Changes to a minibinder against a Lactobacillus LysR family regulator

The target was a LysR family transcriptional regulator from Lactobacillus, possibly a single domain of it.

Target sequence: MNFKQLNYFLVVAEEGQITSAAKRLFVGQPALSYQLKQLEEELGAKLFIRQPYGIELTEAGKKLRDYAGQILTLAKNVQTEITELDRGDSFCGHDRHGRRGSGQSQRDRDQ

Starting binder: SRRRRRRIIRAFQELFDALERFERAIREIARRNGFSPRERRRARRAFRQLREETEDGERAAIRFLEAA

All structures and effects described here were computed, not measured, and stand as plausible but unconfirmed predictions.

The first design made the changes I8Y+F47V. Binder I8 had rested against target E81, I82 and L85, and F47 against target M1 and L43. Predicted affinity decreased, so the starting binder remained the baseline. No reliable complex emerged. Tyrosine may have been too bulky for its site, although neither change was tested alone.

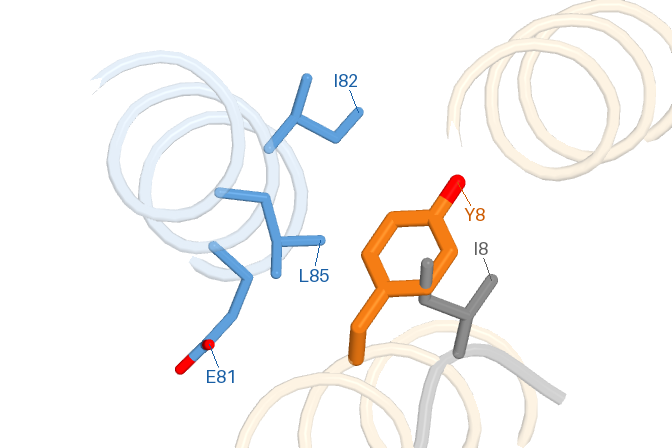
I8Y beside target E81, I82 and L85, with the old side chain gray, the new one orange and target residues blue. Here and below, any dashes link polar atoms that lie close in one sampled model; the text counts only contacts that most of the models share.

In F35Y+F64L, the binder's loop residue F35 had touched target L43 and G44, and F64, in its second helix, target L85 and D86. Predicted affinity was essentially unchanged, and the baseline stood. Y35 hydrogen-bonded to the backbone of target G44 and reached A45, while L64 kept only D86. Small gains and losses may have cancelled.

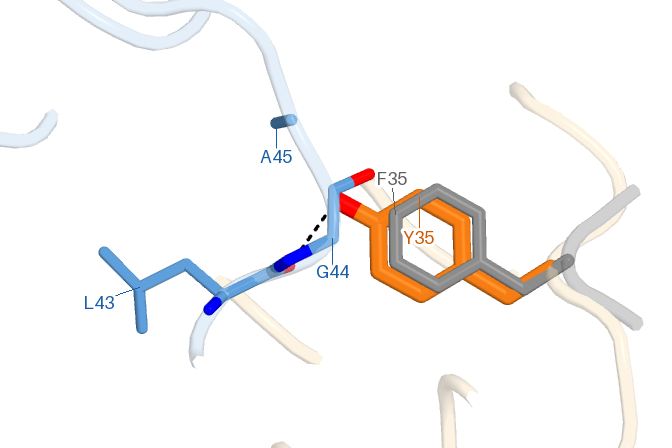
F35Y with target L43, G44 and A45.

A25G+G57W altered both helices. Binder A25 had lain against target Y67, whereas G57 had no consistent partner. This design was expected to be a much stronger binder and became the baseline. G25 only grazed Y67, but W57 spread across target A75, V78, Q79 and I82. Covering this largely nonpolar helical face with an indole ring probably drove the gain, though the changes were not separated.

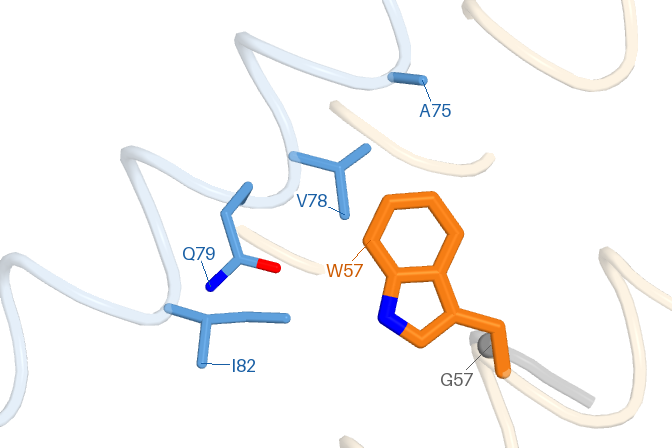
G57W with target A75, V78, Q79 and I82.

Before R7Y+L65F, binder R7 formed salt bridges with target E81 and E84, and L65 touched target L85. Predicted affinity fell, and the pair was dropped. Y7 lay against target E81 and L85, and F65 against I82, L85 and D86, while binder I8 lost contact with E81 and I82. The added aromatic surface apparently did not repay the lost charge pairing and disturbed packing.

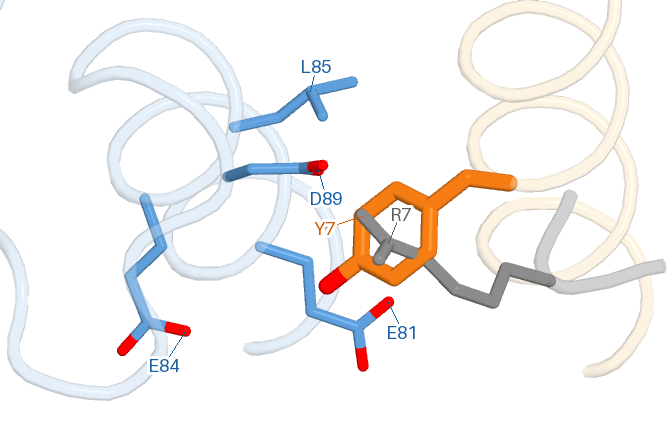
R7Y with target E81, E84, L85 and D89.

F47V+F64Y replaced two binder phenylalanines: F47, which met target M1 and L43, and F64, which only brushed target L85 and D86. Predicted affinity increased, and both changes were kept. V47 had no lasting contact, Y64 settled against L85, and binder R21 gained a hydrogen bond to target Q70. The ring at 47 thus seemed dispensable, pointing to I8Y as the likelier liability in the first design.

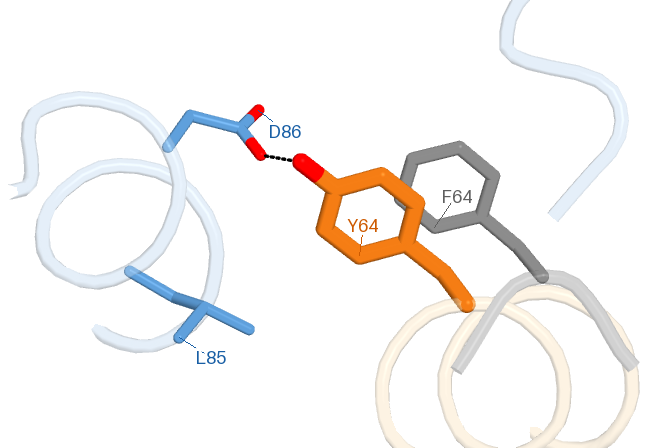
F64Y beside target L85 and D86.

Next came F22D+Q49R. Binder F22, in the first helix, had nestled among target M1, L64, Y67 and I71, and Q49 had hydrogen-bonded to the M1 backbone. The result was expected to be a far weaker binder and was discarded. It could not be placed with confidence, plausibly because burying a carboxylate among nonpolar side chains is costly.

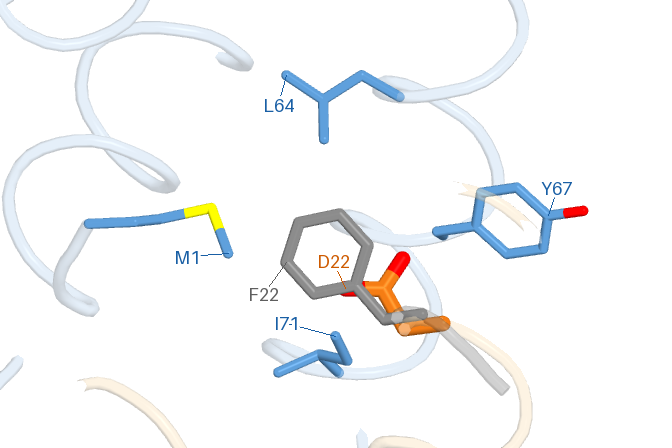
F22D with target M1, L64, Y67 and I71.

A43D+A46W enlarged two alanines in the binder's second helix. A43 had skimmed target E42 and L43, and A46 had touched M1 and E42. Predicted affinity decreased sharply, leaving the baseline in place. D43 met target L43, W46 reached M1, L6, L39, E42 and L43, and the binder shifted. Despite its wider reach, tryptophan may have wedged the partners out of register, and aspartate may have been repelled by E42.

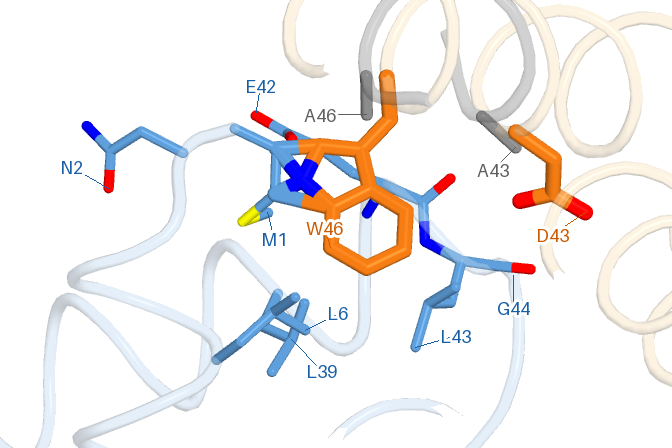
A43D+A46W with target residues including M1, L6, L39, E42 and L43.

In E53Q+R59M, binder E53 had lightly touched target M1, N2 and F3, while R59 had no regular partner. Predicted affinity held about level, and neither change was adopted. Q53 hydrogen-bonded to the M1 backbone, and M59 stayed unengaged. Such a bond may do little more than replace one to water.

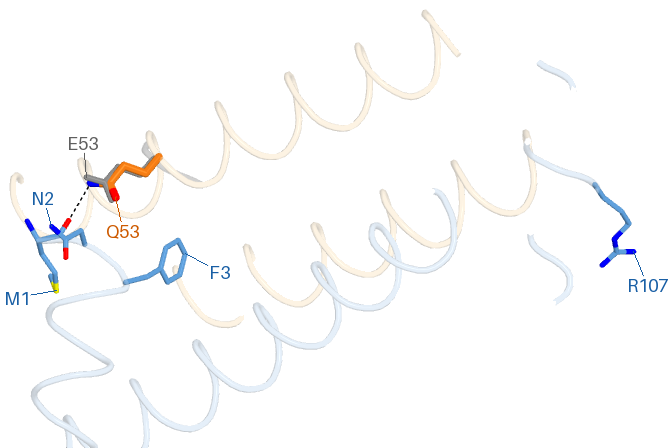
E53Q with target M1, N2, F3 and R107.

E53Q+A60Y again changed the glutamate bordering the target's first residues, now alongside binder A60, which lacked stable contacts. This design was expected to bind about as well as the baseline, which was retained. The bond from Q53 to target M1 reappeared, and Y60 found no partner, suggesting that an aromatic ring adds little unless it reaches the target.

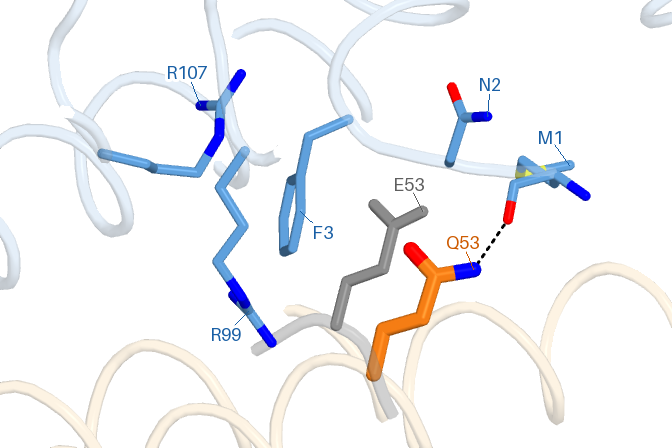
E53Q with target M1, N2, F3, R99 and R107.

F12Y+R32K changed the first helix, where binder F12 had touched target V78 and R32 had sat near the similarly charged target K63. A large decrease in predicted affinity ruled the pair out. Y12 still met V78 and K32 had no steady partner, but binder W57 lost target V78 and I82. The added hydroxyl may have unsettled this nonpolar cluster.

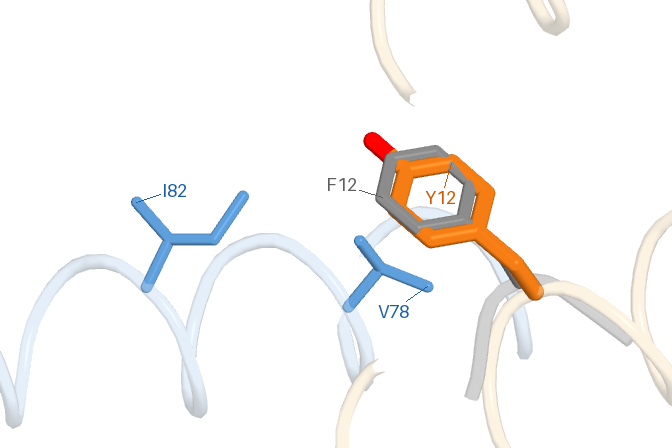
F12Y beside target V78 and I82.

Before F35H+A46M, binder F35 lay on target G44, and A46 on target M1 and E42. Predicted affinity changed little, so the baseline stayed. H35 disengaged, M46 touched E42 and L43, and the binder moved, bringing its I29 against target A60, L64 and Y67 while losing its Q49 hydrogen bond. These exchanges may have balanced, with flexible methionine fitting more easily than tryptophan had.

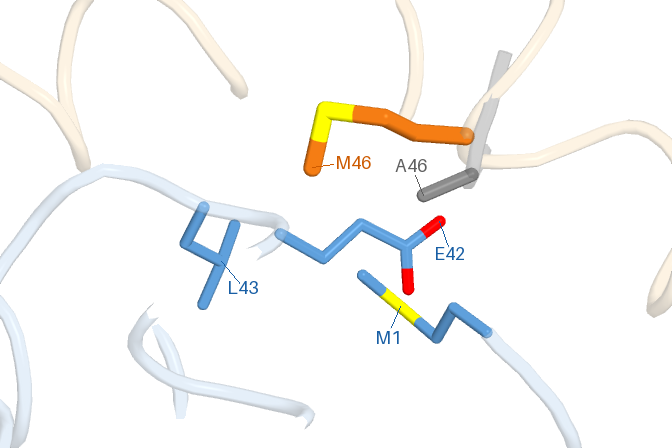
A46M with target M1, E42 and L43.

L15K+R42M replaced binder L15, which had fitted against target I71, L74 and A75, and R42, which had lain along target E41 and E42. A much weaker binder was predicted, and the changes were set aside. No dependable arrangement was found. Lysine probably suited the nonpolar patch poorly, and removing a positive charge near two glutamates may have added to the cost.

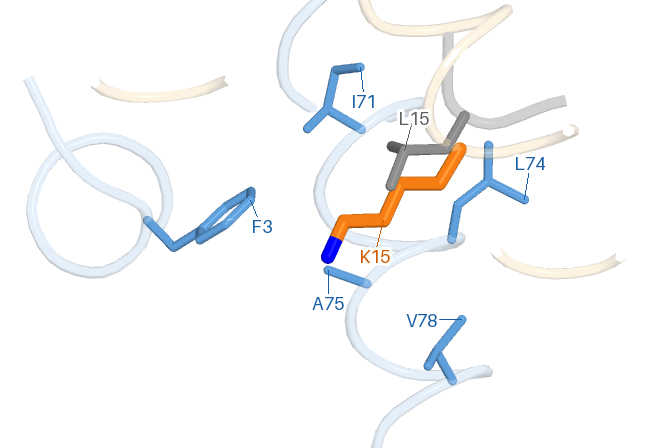
L15K with target F3, I71, L74, A75 and V78.

In I8L+L65V, binder I8 had contacted target E81 and I82, and L65 had just reached target L85. Predicted affinity remained similar, and the baseline was kept. L8 touched I82 and L85, and V65 also met L85. Both positions seemed to tolerate an exchange of one aliphatic side chain for another.

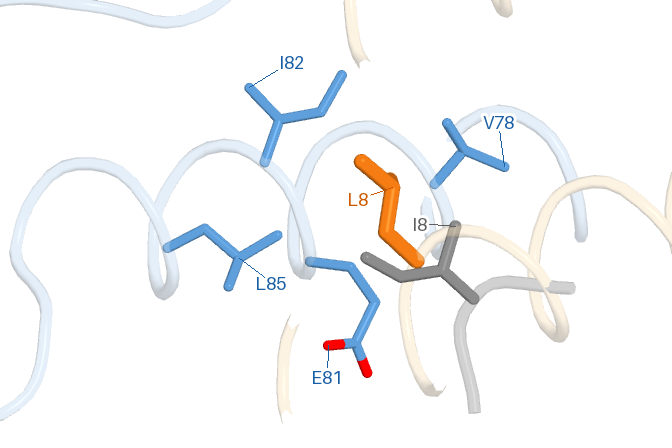
I8L with target V78, E81, I82 and L85.

I8D+F12A affected adjacent turns of the binder's first helix, where I8 had met target E81 and I82, and F12 target V78. Predicted affinity dropped steeply, and neither change survived. The binding geometry became uncertain, probably because both changes removed nonpolar surface and aspartate brought negative charge toward E81.

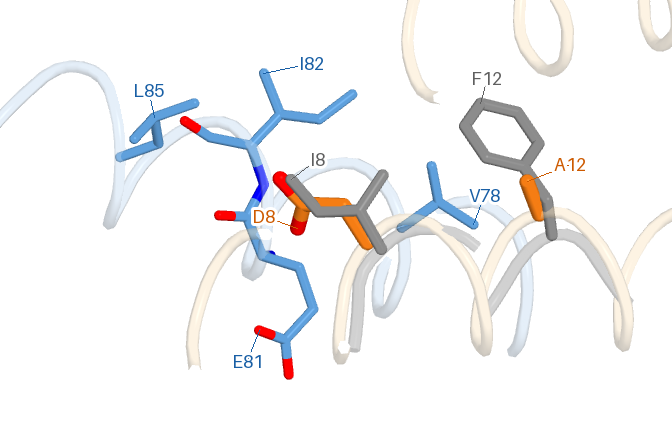
I8D+F12A laid onto the baseline's pose, with target V78, E81, I82 and L85.

With A18K+F22Q, the replaced binder residues were A18, marginally in contact with target I71 and L74, and F22, set among target M1, L64, Y67 and I71. The design was expected to be a far weaker binder and was not retained. It had no well-defined placement. Even an uncharged polar residue may be unsuitable at 22, although lysine beside nonpolar target residues could also explain the loss.

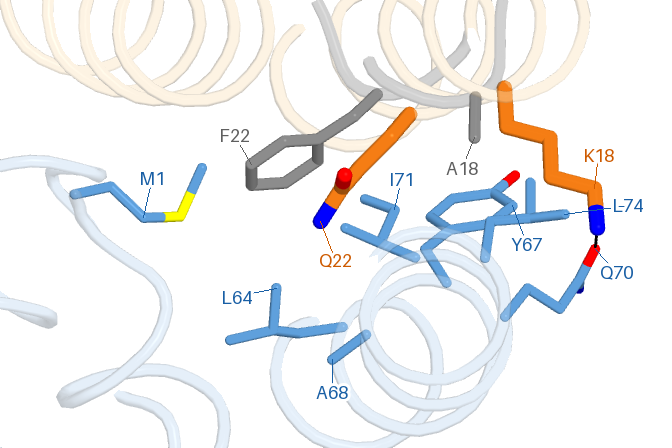
A18K+F22Q with target residues including M1, L64, Y67, I71 and L74.

E14P+L19I changed two residues of the binder's first helix that had touched target L74 and I71, respectively. Predicted affinity increased, making this the new baseline. P14 and I19 kept those partners, but the binder shifted, drawing its R7 and I8 against target L85 and moving its A11 from target V78 to E81. Proline usually strains a helix and might have bent this one favorably, but the contacts did not clearly explain the gain.

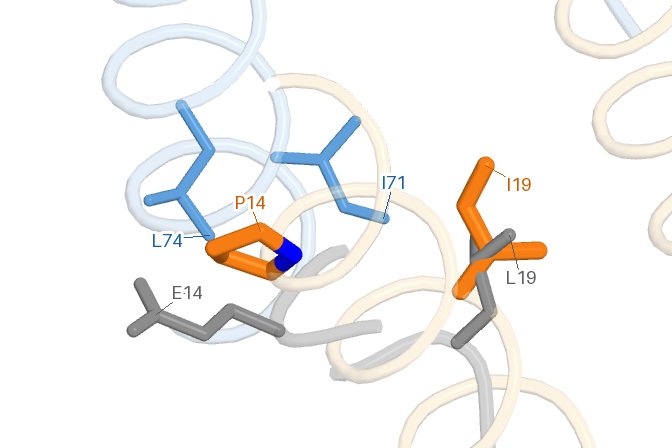
E14P+L19I beside target I71 and L74.

The best design overall carried E14P+L19I+A25G+F47V+G57W+F64Y. Its interface was modelled with confidence, and it was expected to be a much stronger binder than the starting sequence.

Final binder: SRRRRRRIIRAFQPLFDAIERFERGIREIARRNGFSPRERRRARRAVRQLREETEDWERAAIRYLEAA

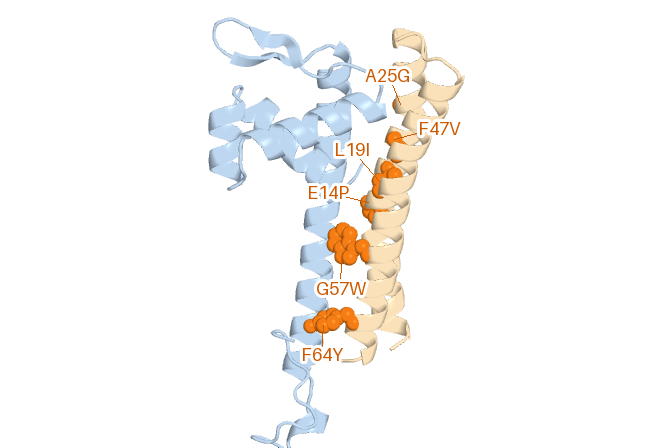
The whole final complex, with the target pale blue, the binder pale orange and side chains that differ from the start as orange spheres.

The predictions favored nonpolar coverage of the target helix running from L64 to L85. On the binder, that meant phenylalanines at 12 and 22, leucine at 15, aliphatic residues at 8 and 19, and tryptophan at 57, which arrived with the largest gain. Polar contacts lined the edges: binder R4 and R7 paired with target D89 and E81, while binder R21 and Y64 hydrogen-bonded to target Q70 and D86. Binder A46, Q49, L50 and E53 covered the target's amino terminus.

The predictions disfavored designs that put charged or polar groups at binder positions 8, 12, 15 or 22, gave up the R7 salt bridges, or crowded target E42 and L43 with aspartate and tryptophan. Because changes came in pairs, these assignments remain inferences. Extra contacts alone were not enough, and bulk appeared most useful where it covered open nonpolar surface without disturbing the packing around it.